# Nanobody replacements against a ferrichrome ABC transporter ATP-binding protein

The target was the ferrichrome ABC transporter ATP-binding protein from Synergistales.

Target sequence: MKLYAFSGLSAGYGGKTVIDGISGGIERGRITALIGPNGGGKSTLLRTLGGLGRYGGSLSFGSREVKDIPRRDFGRMVGFLPQSTSVRAAFSVYEVISLGRLPFHGALEPMRRQDDAIVLESAELAGVEHLLFRTVTELSGGERQRVLFAMTLAQRPGTFLLDEPTSALDPNHSRRIFELLRELAAEGRSVVAAVHDLNSAISYCDDFIALKDGKIRACGPVGLLDGDILRGLYGINFRRYRSEDGKIAWHPE

Starting nanobody, numbered sequentially rather than by an antibody scheme: QLQLVESGGGLVQPGGSLRLSCEASGFISRYVTDAWYRQAPGKQRELVAFITSGGITRYADSVKGRFTISRDNAKNTVYLQMNSLRPEDTAIYYCAKLDFLLPEGGFAYWGKGTPVTVSS

Backbone model:
């Protein structure tokens, strides 16, 4: 069952093409990792999947062309976490997380009491409930990233588009976020995540799309990753390691 | 199939106390916010109190300091302790659950309600 399908998809910004005529699909109810070297098009693909910016070719979400979906309707279905954004001064953590509820009421409408429950639960899931009254500019980079993830959780979307959601986090917080994403996917939600750490993609994701130079170099279940694919992506050899319980990791030679 | 059954309602004099219980049967996710709502005749259903999966509690201003929500996970039961009851607390009280793993939608699981009447 397809979440996204695209054919000849091209996209970029600033007059430059970054995604160059790619074709493929993303499965519903799974975690799909976007992997590959920096500058290969992962963030541009995520933005394009989220309906941000113009594109050439075709791109469908379910049975609908993405550019034909009204922004308000799409914003209720899809939550987008960008890699990193400028900090918004003067907002408390609570207020930032509450912005995730905007798609469900107008900006001038009062927040419903059930929205308070959703905001607080989202803060707990992201591990920032102890920071709720702090101003977001006072936070570390890792804390701020968890607050932005909580804002995305508060939207409660059917589809998450996450640009390096764990990049500023220690291993414990990274593991908690990926475990939550697996639980969400098990309940029918879909996740597309740009993942810098290859071994996190193997451990927590179902599928991958490998991007390099704006092209898809390989895709499929994460079990298909091998040394030849990784060499084609990164230009170096990888050695496979196997833990005593059979888990696979890859490291550069 | 998750089912919720409220109990503990009844007739009480102003200044009295009642303890409502909401017993759940069936599967319960670990990411559930539990809530009590009430609906007085001719009025909209209102959120009275909630407790998040991590134990954060909130109360409507009209009941703060008088009502306490709590949960006993071993019994799959949520409580509302109602003290210093007033005639304006008269309503049908409902328990509800929000399962955070489900997509957007409000509280999706509701009990049938238990009536509370506060009168002299």
């Amino acid at each position: 069952m397809k979440l996204y399908a695209f054919s000849g998809l091209s996209a970029g910004y600033g007059g430059k093409t970054v995604i160059d005529g790619i074709s493929g699909g993303i499965e519903r109810g799974r975690i799909t990792a976007l992997i590959g070297p920096n500058g290969g098009g992962k963030s541009t693909l995520l933005r394009t999947l989220g309906g941000l910016g113009r594109y050439g070719g075709s791109l469908s979400f379910g049975s609908r062309e993405v550019k034909d979906i009204p922004r308000r309707d799409f914003g209720r279905m899809v939550g987008f976490l960008p890699q990193s954004t400028s900090v918004r001064a003067a907002f408390s953590v609570y207020e930032v997380i509450s912005l995730g509820r905007l798609p469900f009421h107008g900006a001038l409408e009062p927040m419903r009491r059930q929205d308070d429950a959703i905001v607080l639960e989202s803060a707990e899931l992201a591990g920032v409930e102890h920071l709720l009254f702090r101003t977001v500019t006072e936070l570390s980079g890792g804390e701020r990233q968890r607050v932005l993830f909580a804002m995305t959780l508060a939207q409660r979307p059917g589809t998450f588009l996450l640009d390096e959601p764990t990049s500023a986090l220690d291993p414990n917080h990274s593991r908690r976020i990926f475990e939550l994403l697996r639980e969400l996917a098990a309940e029918g939600r879909s996740v597309v995540a740009a993942v810098h750490d290859l071994n996190s993609a193997i451990s927590y994701c179902d599928d991958f799309i490998a991007l390099k130079d704006g092209k898809i170099r390989a895709c499929g279940p994460v079990g298909l990753l091998d040394g030849d694919i990784l060499r084609g992506l990164y230009g170096i050899n990888f050695r496979r390691y196997r833990s005593e319980d059979g888990k696979i990791a890859w490291h550069p030679e | 199939q998750l089912q919720l059954v409220e109990s503990g309602g009844g007739l009480v004099q102003p200044g009295g106390s009642l303890r409502l219980s909401c017993e759940a049967s069936g599967f319960i996710s670990r990411y559930v916010t539990d809530a009590w709502y009430r609906q007085a005749p001719g009025k909209q259903r209102e959120l009275v109190a909630f407790i998040t999966s991590g134990g954060i509690t909130r109360y409507a201003d009209s009941v703060k300091g008088r009502f306490t929500i709590s949960r006993d996970n071993a019994k799959n039961t949520v409580y509302l302790q109602m003290n210093s009851l007033r005639p304006e607390d008269t309503a049908i009280y409902y328990c509800a659950k929000l399962d955070f793993l489900l997509p957007e939608g409000g509280f999706a699981y509701w009990g049938k309600g238990t009536p509370v009447t506060v009168s002299s």

Every structure and binding effect described here was computed, not measured.

## Candidate 1: R58→Y

The binder's R58, in CDR2, formed a salt bridge with target D116 and lay against target L120. With tyrosine there, the nanobody was predicted to bind far worse than the starting design, and the replacement was dropped. No reliable pose emerged, so the reason could only be inferred: a rigid, neutral ring probably gave up the charge pair without supplying anything suitable in return.

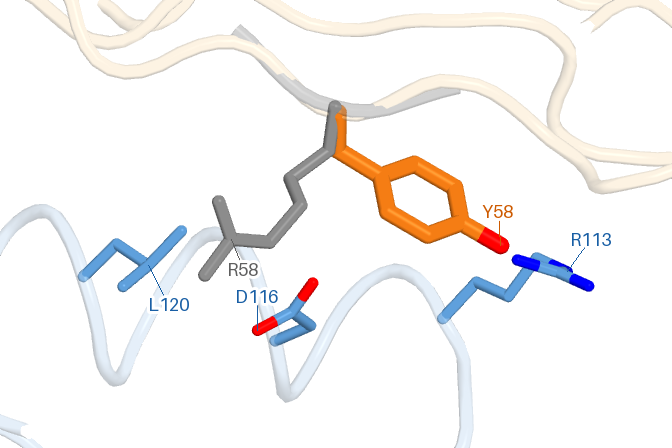
R58→Y near target R113, D116 and L120, with the old side chain gray, the new one orange and target residues blue. These views use one predicted model apiece and draw its polar contacts as dashes; the text follows the consensus of the predictions, so the two can differ.

## Candidate 2: G54→N, I56→L, F100→N and E104→D

In the binder's CDR2, G54 made a backbone hydrogen bond to target E124, which I56 also touched. In CDR3, F100 sat among target I118, E121, S122, L125, L153 and R156, its backbone bonded to R189. Binder E104 paired with target R101, touched target F104 and shared a backbone hydrogen bond with R156.

Predicted binding was far worse than for the starting design, and the complex was too uncertain to interpret. A small polar asparagine may have suited the largely hydrophobic surroundings of F100 poorly, although any of the replacements could have contributed.

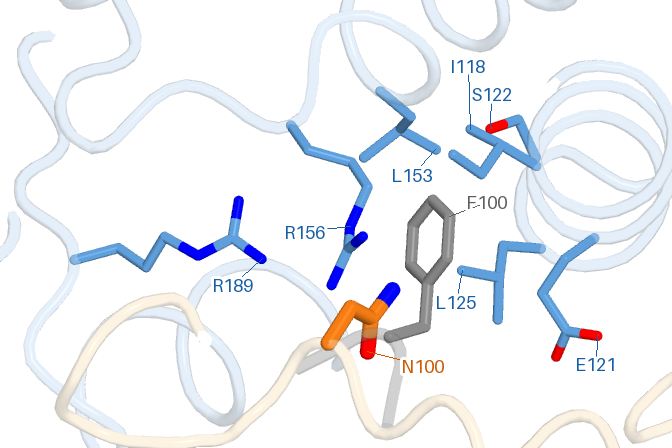
F100→N among target I118, E121, L125, L153 and R156.

## Candidate 3: R30→H

R30, in the binder's CDR1, made a salt bridge with target E183. The histidine version was predicted to bind much worse, leaving the starting design as the best design so far. Its contacts could not be assigned, but histidine is shorter than arginine and mostly uncharged at neutral pH, so it likely could not maintain that pairing.

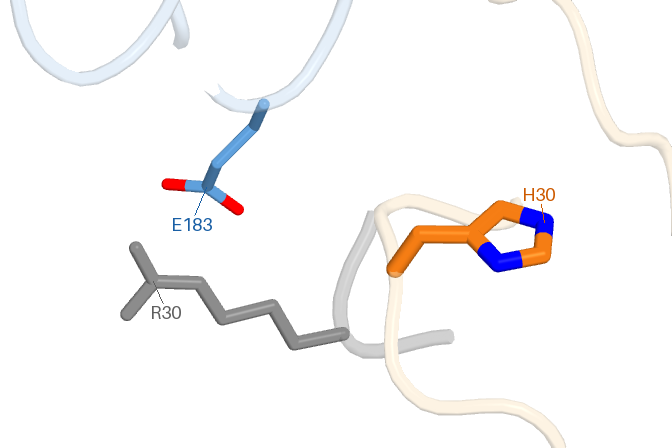
R30→H beside target E183.

## Candidate 4: I56→L, L98→W, F100→V and E104→D

Binder I56 rested on target E124, and L98, in CDR3, on target R156. Binder F100 covered the patch around target I118 and L125, while E104 reached target R101, F104 and R156.

Together, the replacements gave far worse predicted binding than the starting design, with no dependable pose. Tryptophan added bulk while valine and aspartate shortened their side chains, which may have spoiled the fit of CDR3. Their individual effects could not be separated.

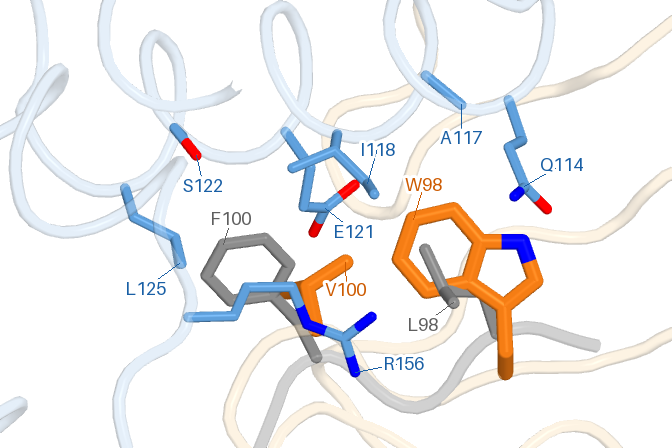
F100→V and L98→W with target Q114, I118, E121, L125 and R156.

## Candidate 5: T52→H, S53→K, P103→Y and E104→H

The binder's CDR2 residues T52 and S53 hydrogen-bonded to target E124 and E121, respectively. In CDR3, P103 touched target R189 and bonded to R156 through its backbone, next to the salt bridge between binder E104 and target R101.

This candidate was predicted to bind far worse than the best design so far, and its placement was unresolved. Plausible causes included crowding of the short CDR2 hydrogen bonds, loss of proline's constraint on the loop and removal of the charge pair.

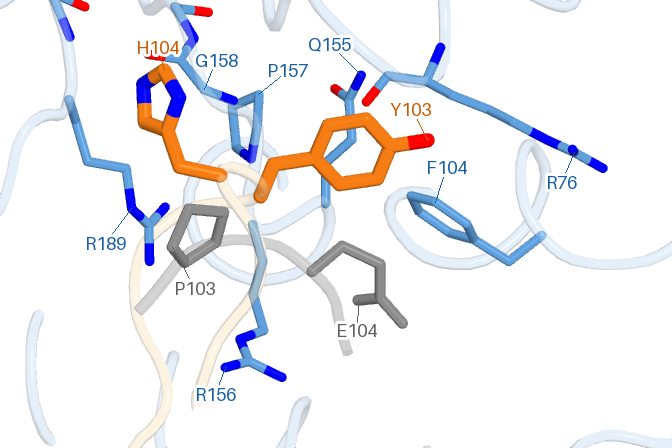
P103→Y and E104→H near target F104, Q155, R156 and R189.

## Candidate 6: I56→R, F100→L, L102→A and P103→A

Binder I56 contacted target E124, and F100 occupied the target's hydrophobic patch. Further along CDR3, L102 and P103 made backbone hydrogen bonds to target R156, and both contacted R189.

The starting design stayed ahead, as this combination was predicted to bind much worse. There was no trustworthy structure to inspect. The adjacent alanines might have loosened the loop that presented those backbone bonds, but the result did not establish how any one replacement would fare alone.

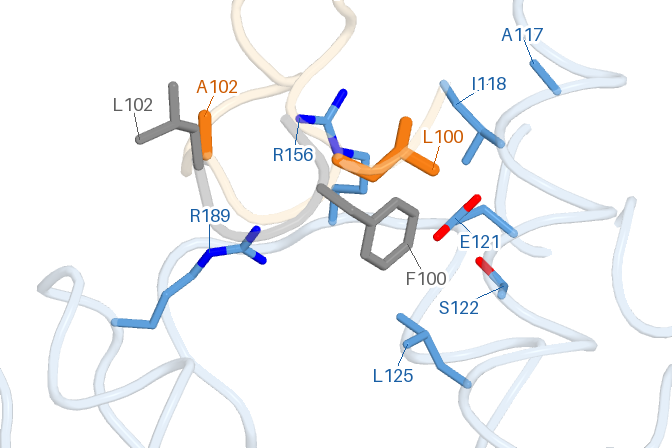
F100→L and L102→A with target I118, L125, R156 and R189.

## Candidate 7: D99→L

D99, in the binder's CDR3, contacted target R156 through a backbone hydrogen bond. Leucine made predicted binding far worse and yielded no convincing pose. The old contact did not explain this, since leucine has the same backbone groups. Perhaps the short polar side chain helped the loop hold its shape.

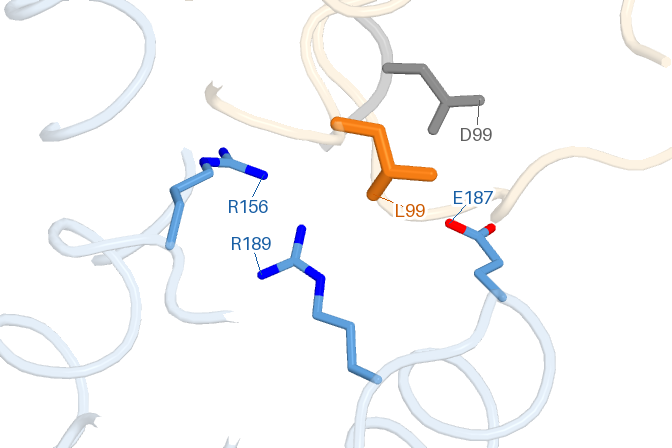
D99→L with target R156, E187 and R189.

## Candidate 8: L101→D

The binder's CDR3 residue L101 nestled against target E183, L184 and E187. With aspartate in its place, the nanobody was predicted to bind far worse than the starting design. The new contacts were uncertain, but the chemistry suggested two costs: lost hydrophobic contact with L184, and a negative charge brought close to two glutamates.

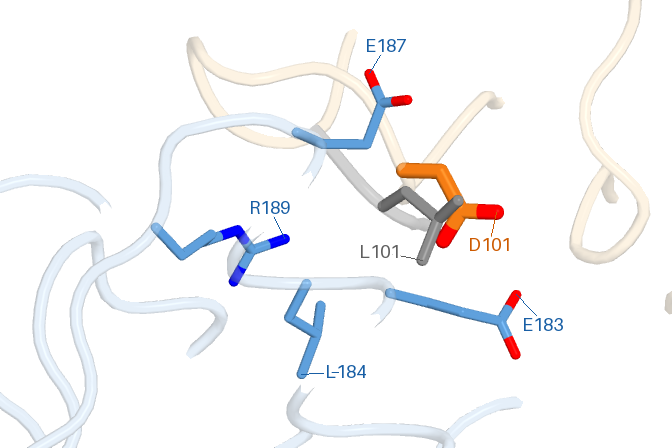
L101→D beside target E183, L184, E187 and R189.

## Candidate 9: T33→R

Binder T33, in CDR1, hydrogen-bonded to target E121. Much worse binding was predicted for arginine, and the nanobody could not be placed reliably. Although arginine complements glutamate in charge, it was probably too long for a spot where threonine already reached its partner.

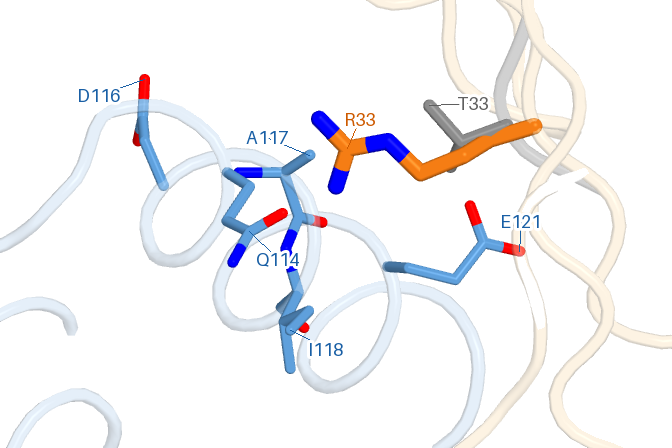
T33→R near target Q114, A117, I118 and E121.

## Candidate 10: S53→R

S53, in the binder's CDR2, held target E121 through both backbone and side-chain hydrogen bonds. The replacement was predicted to bind far worse than the best design so far. No clear binding arrangement was found. Serine likely let this loop lie close to the target helix, an approach that a long side chain could obstruct despite its favorable charge.

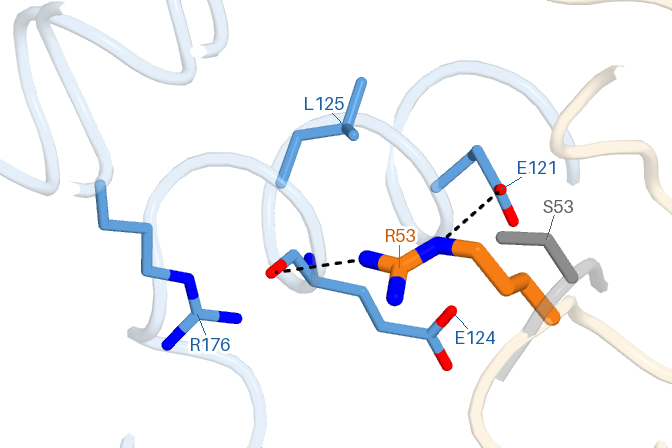
S53→R with target E121, E124, L125 and R176.

## Candidate 11: F100→E

The ring of binder F100 touched target I118, L125 and L153, along with E121, S122 and R156. Changing it alone to glutamate left predicted binding far worse, without a credible pose. Burying a carboxylate among hydrophobic side chains is costly, and target E121 may have added repulsion.

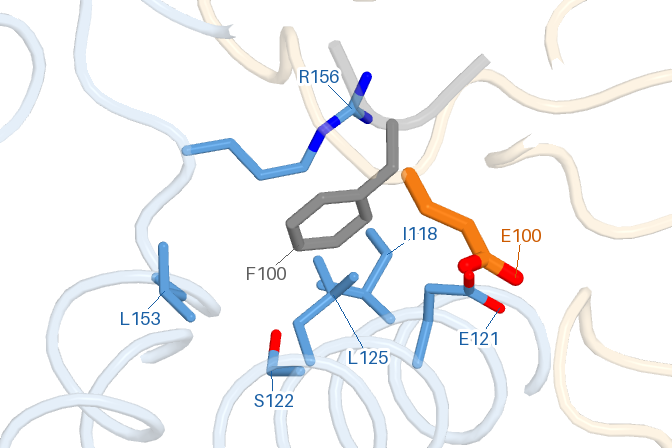
F100→E among target I118, E121, L125, L153 and R156.

## Candidate 12: D99→Q

Here glutamine replaced binder D99, whose backbone bonded to target R156. The prediction was for much worse binding than the starting design, with the interface left undefined. Since both leucine and glutamine fared badly, polarity alone appeared insufficient. Side-chain length, shape or charge might have mattered to the loop, but the contacts did not say which.

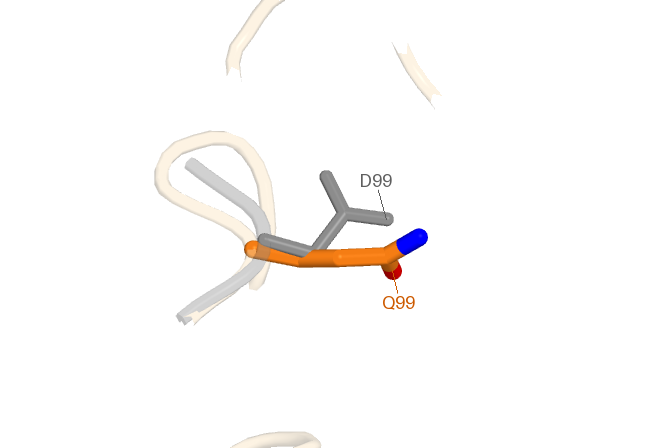
D99→Q in the binder's CDR3.

## Candidate 13: F100→A

Alanine removed the ring that binder F100 laid across target I118, L125 and L153. This candidate was predicted to bind far worse, so the starting design remained the best design so far. Although no reliable complex was available, the likeliest explanation was that a methyl group left too much of the hydrophobic patch uncovered.

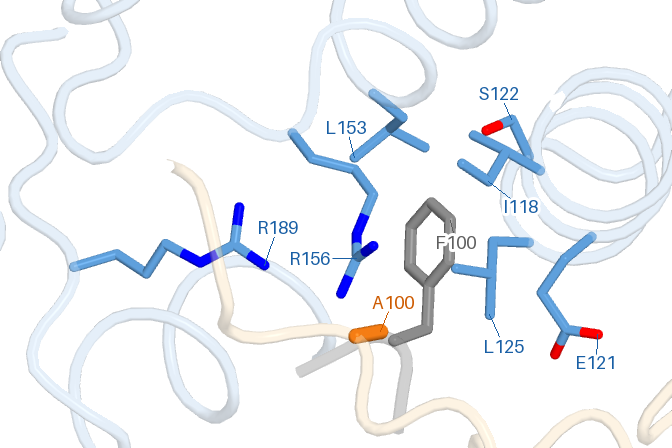
F100→A with target I118, S122, L125, L153 and R156.

## Candidate 14: G105→E

G105, in the binder's CDR3, only grazed target R156. With glutamate, the nanobody was predicted to bind better, and it became the best design so far. E105 made no consistent contact with the target, so direct interactions did not account for the gain. Reduced loop flexibility or longer-range attraction to the target's arginines remained possibilities.

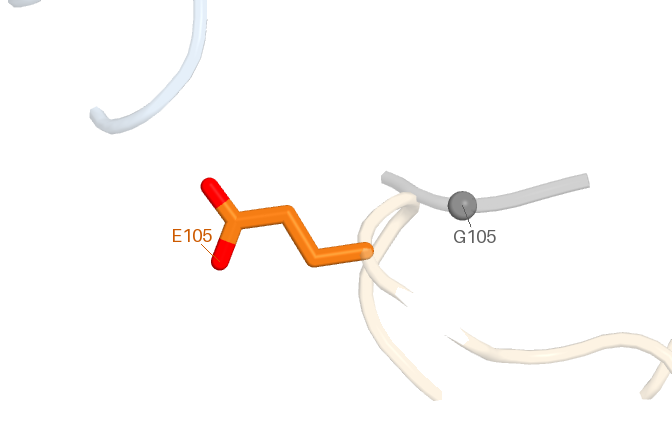
G105→E in the binder's CDR3.

## Candidate 15: F100→M

In the design carrying E105, methionine replaced binder F100, which had contacted target I118, E121, S122, L125, L153 and R156. Predicted binding improved, and M100 was carried forward.

Methionine still touched I118, E121, L125 and R156 and kept the backbone hydrogen bond to target R189, but no longer reached S122 or L153. A flexible hydrophobic chain may have settled into the patch more comfortably than the ring, while supplying the bulk that alanine lacked and avoiding glutamate's charge.

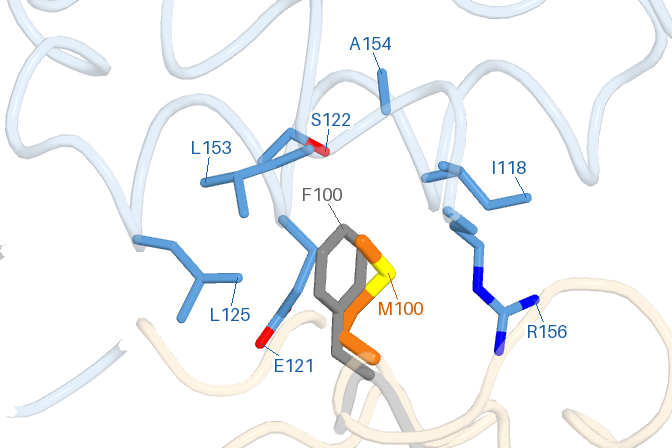
F100→M among target I118, E121, L125, L153 and R156.

## Candidate 16: A108→D

Binder A108, in CDR3, had no lasting contact with the target. Added to E105 and M100, aspartate at this position was predicted to bind better and was kept.

D108 formed a salt bridge with target R156, and binder G106 gained a backbone hydrogen bond to the same arginine. The new charge pair probably helped seat CDR3 around R156, at a position with no existing interaction to sacrifice.

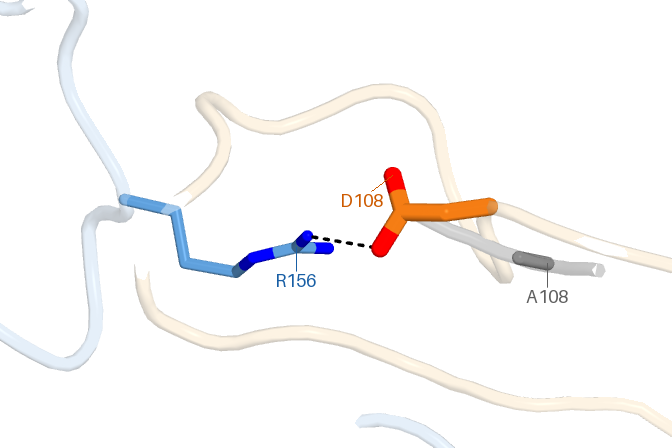
A108→D beside target R156.

## Candidate 17: R58→N, D99→N, M100→I and E105→G

Binder R58 paired with target D116 and touched L120, while the backbone of binder D99 bonded to target R156. Binder M100 covered the hydrophobic patch, and E105, here returned to glycine, at most brushed R156. The combination was predicted to bind better than candidate 16 and replaced it as the best design so far.

N58 exchanged the old contacts for a hydrogen bond to target R113. N99 kept the backbone bond to R156, and I100 retained methionine's packing partners but lost the bond to R189. Elsewhere, binder framework residue L47 gained a backbone hydrogen bond to target R113, binder L102 met target E187, and binder F107 lost contact with target Q114.

At position 58, asparagine may have offered an alternative polar contact that tyrosine could not. At 99, it possibly preserved aspartate's short polar shape, unlike leucine or glutamine. No single replacement could be credited, however.

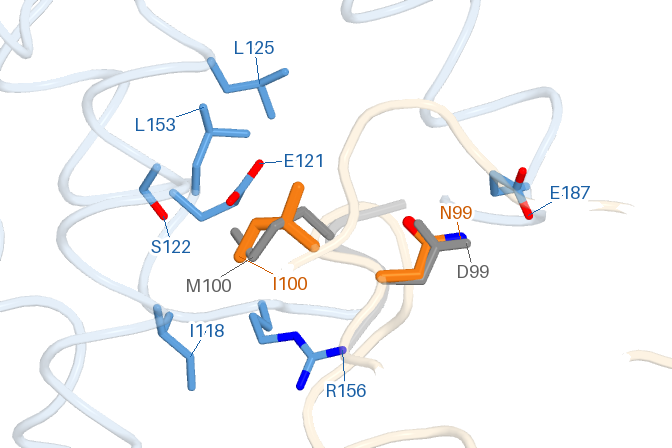
M100→I and D99→N with target I118, E121, L125, R156 and E187.

## The resulting design

Candidate 17 was the best overall, with a confidently modelled interface and far better predicted binding than the starting nanobody. It carried R58→N, D99→N, F100→I and A108→D, with position 105 back at glycine.

Final sequence: QLQLVESGGGLVQPGGSLRLSCEASGFISRYVTDAWYRQAPGKQRELVAFITSGGITNYADSVKGRFTISRDNAKNTVYLQMNSLRPEDTAIYYCAKLNILLPEGGFDYWGKGTPVTVSS

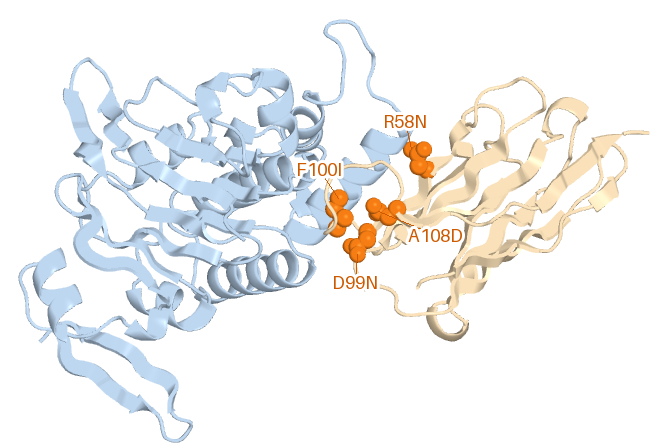
The whole final complex, with the target pale blue, the binder pale orange and side chains that differ from the start as orange spheres.

## What the predictions favored

The predictions favored a CDR3 that combined hydrophobic packing with polar contacts around target R156. Binder position 100 suited a substantial nonpolar side chain against target I118 and L125: methionine improved on phenylalanine, and isoleucine was accommodated in the best combination. Binder L101 covered target L184. The backbones of binder N99, L102, E104 and G106 bonded to R156, while the acidic E104 and D108 formed salt bridges with it, E104 also reaching target R101.

Along the target's acidic surface, the favored designs kept small binder residues, T33, T52, S53 and G54, hydrogen-bonded to target E121 and E124. Binder R30 supplied a positive charge for target E183, beside the contact from Y31, and binder F50 and I56 provided nonpolar packing on target L120. Binder position 58 accommodated arginine facing target D116 or, in combination, asparagine facing R113.

The single replacements argued against alanine or glutamate at binder position 100, aspartate at 101, arginine at 33 or 53, histidine at 30, tyrosine at 58, and leucine or glutamine at 99. Added charge improved predicted binding at CDR3 positions that had little target contact to lose, and worsened it where it displaced a close hydrogen bond or hydrophobic contact.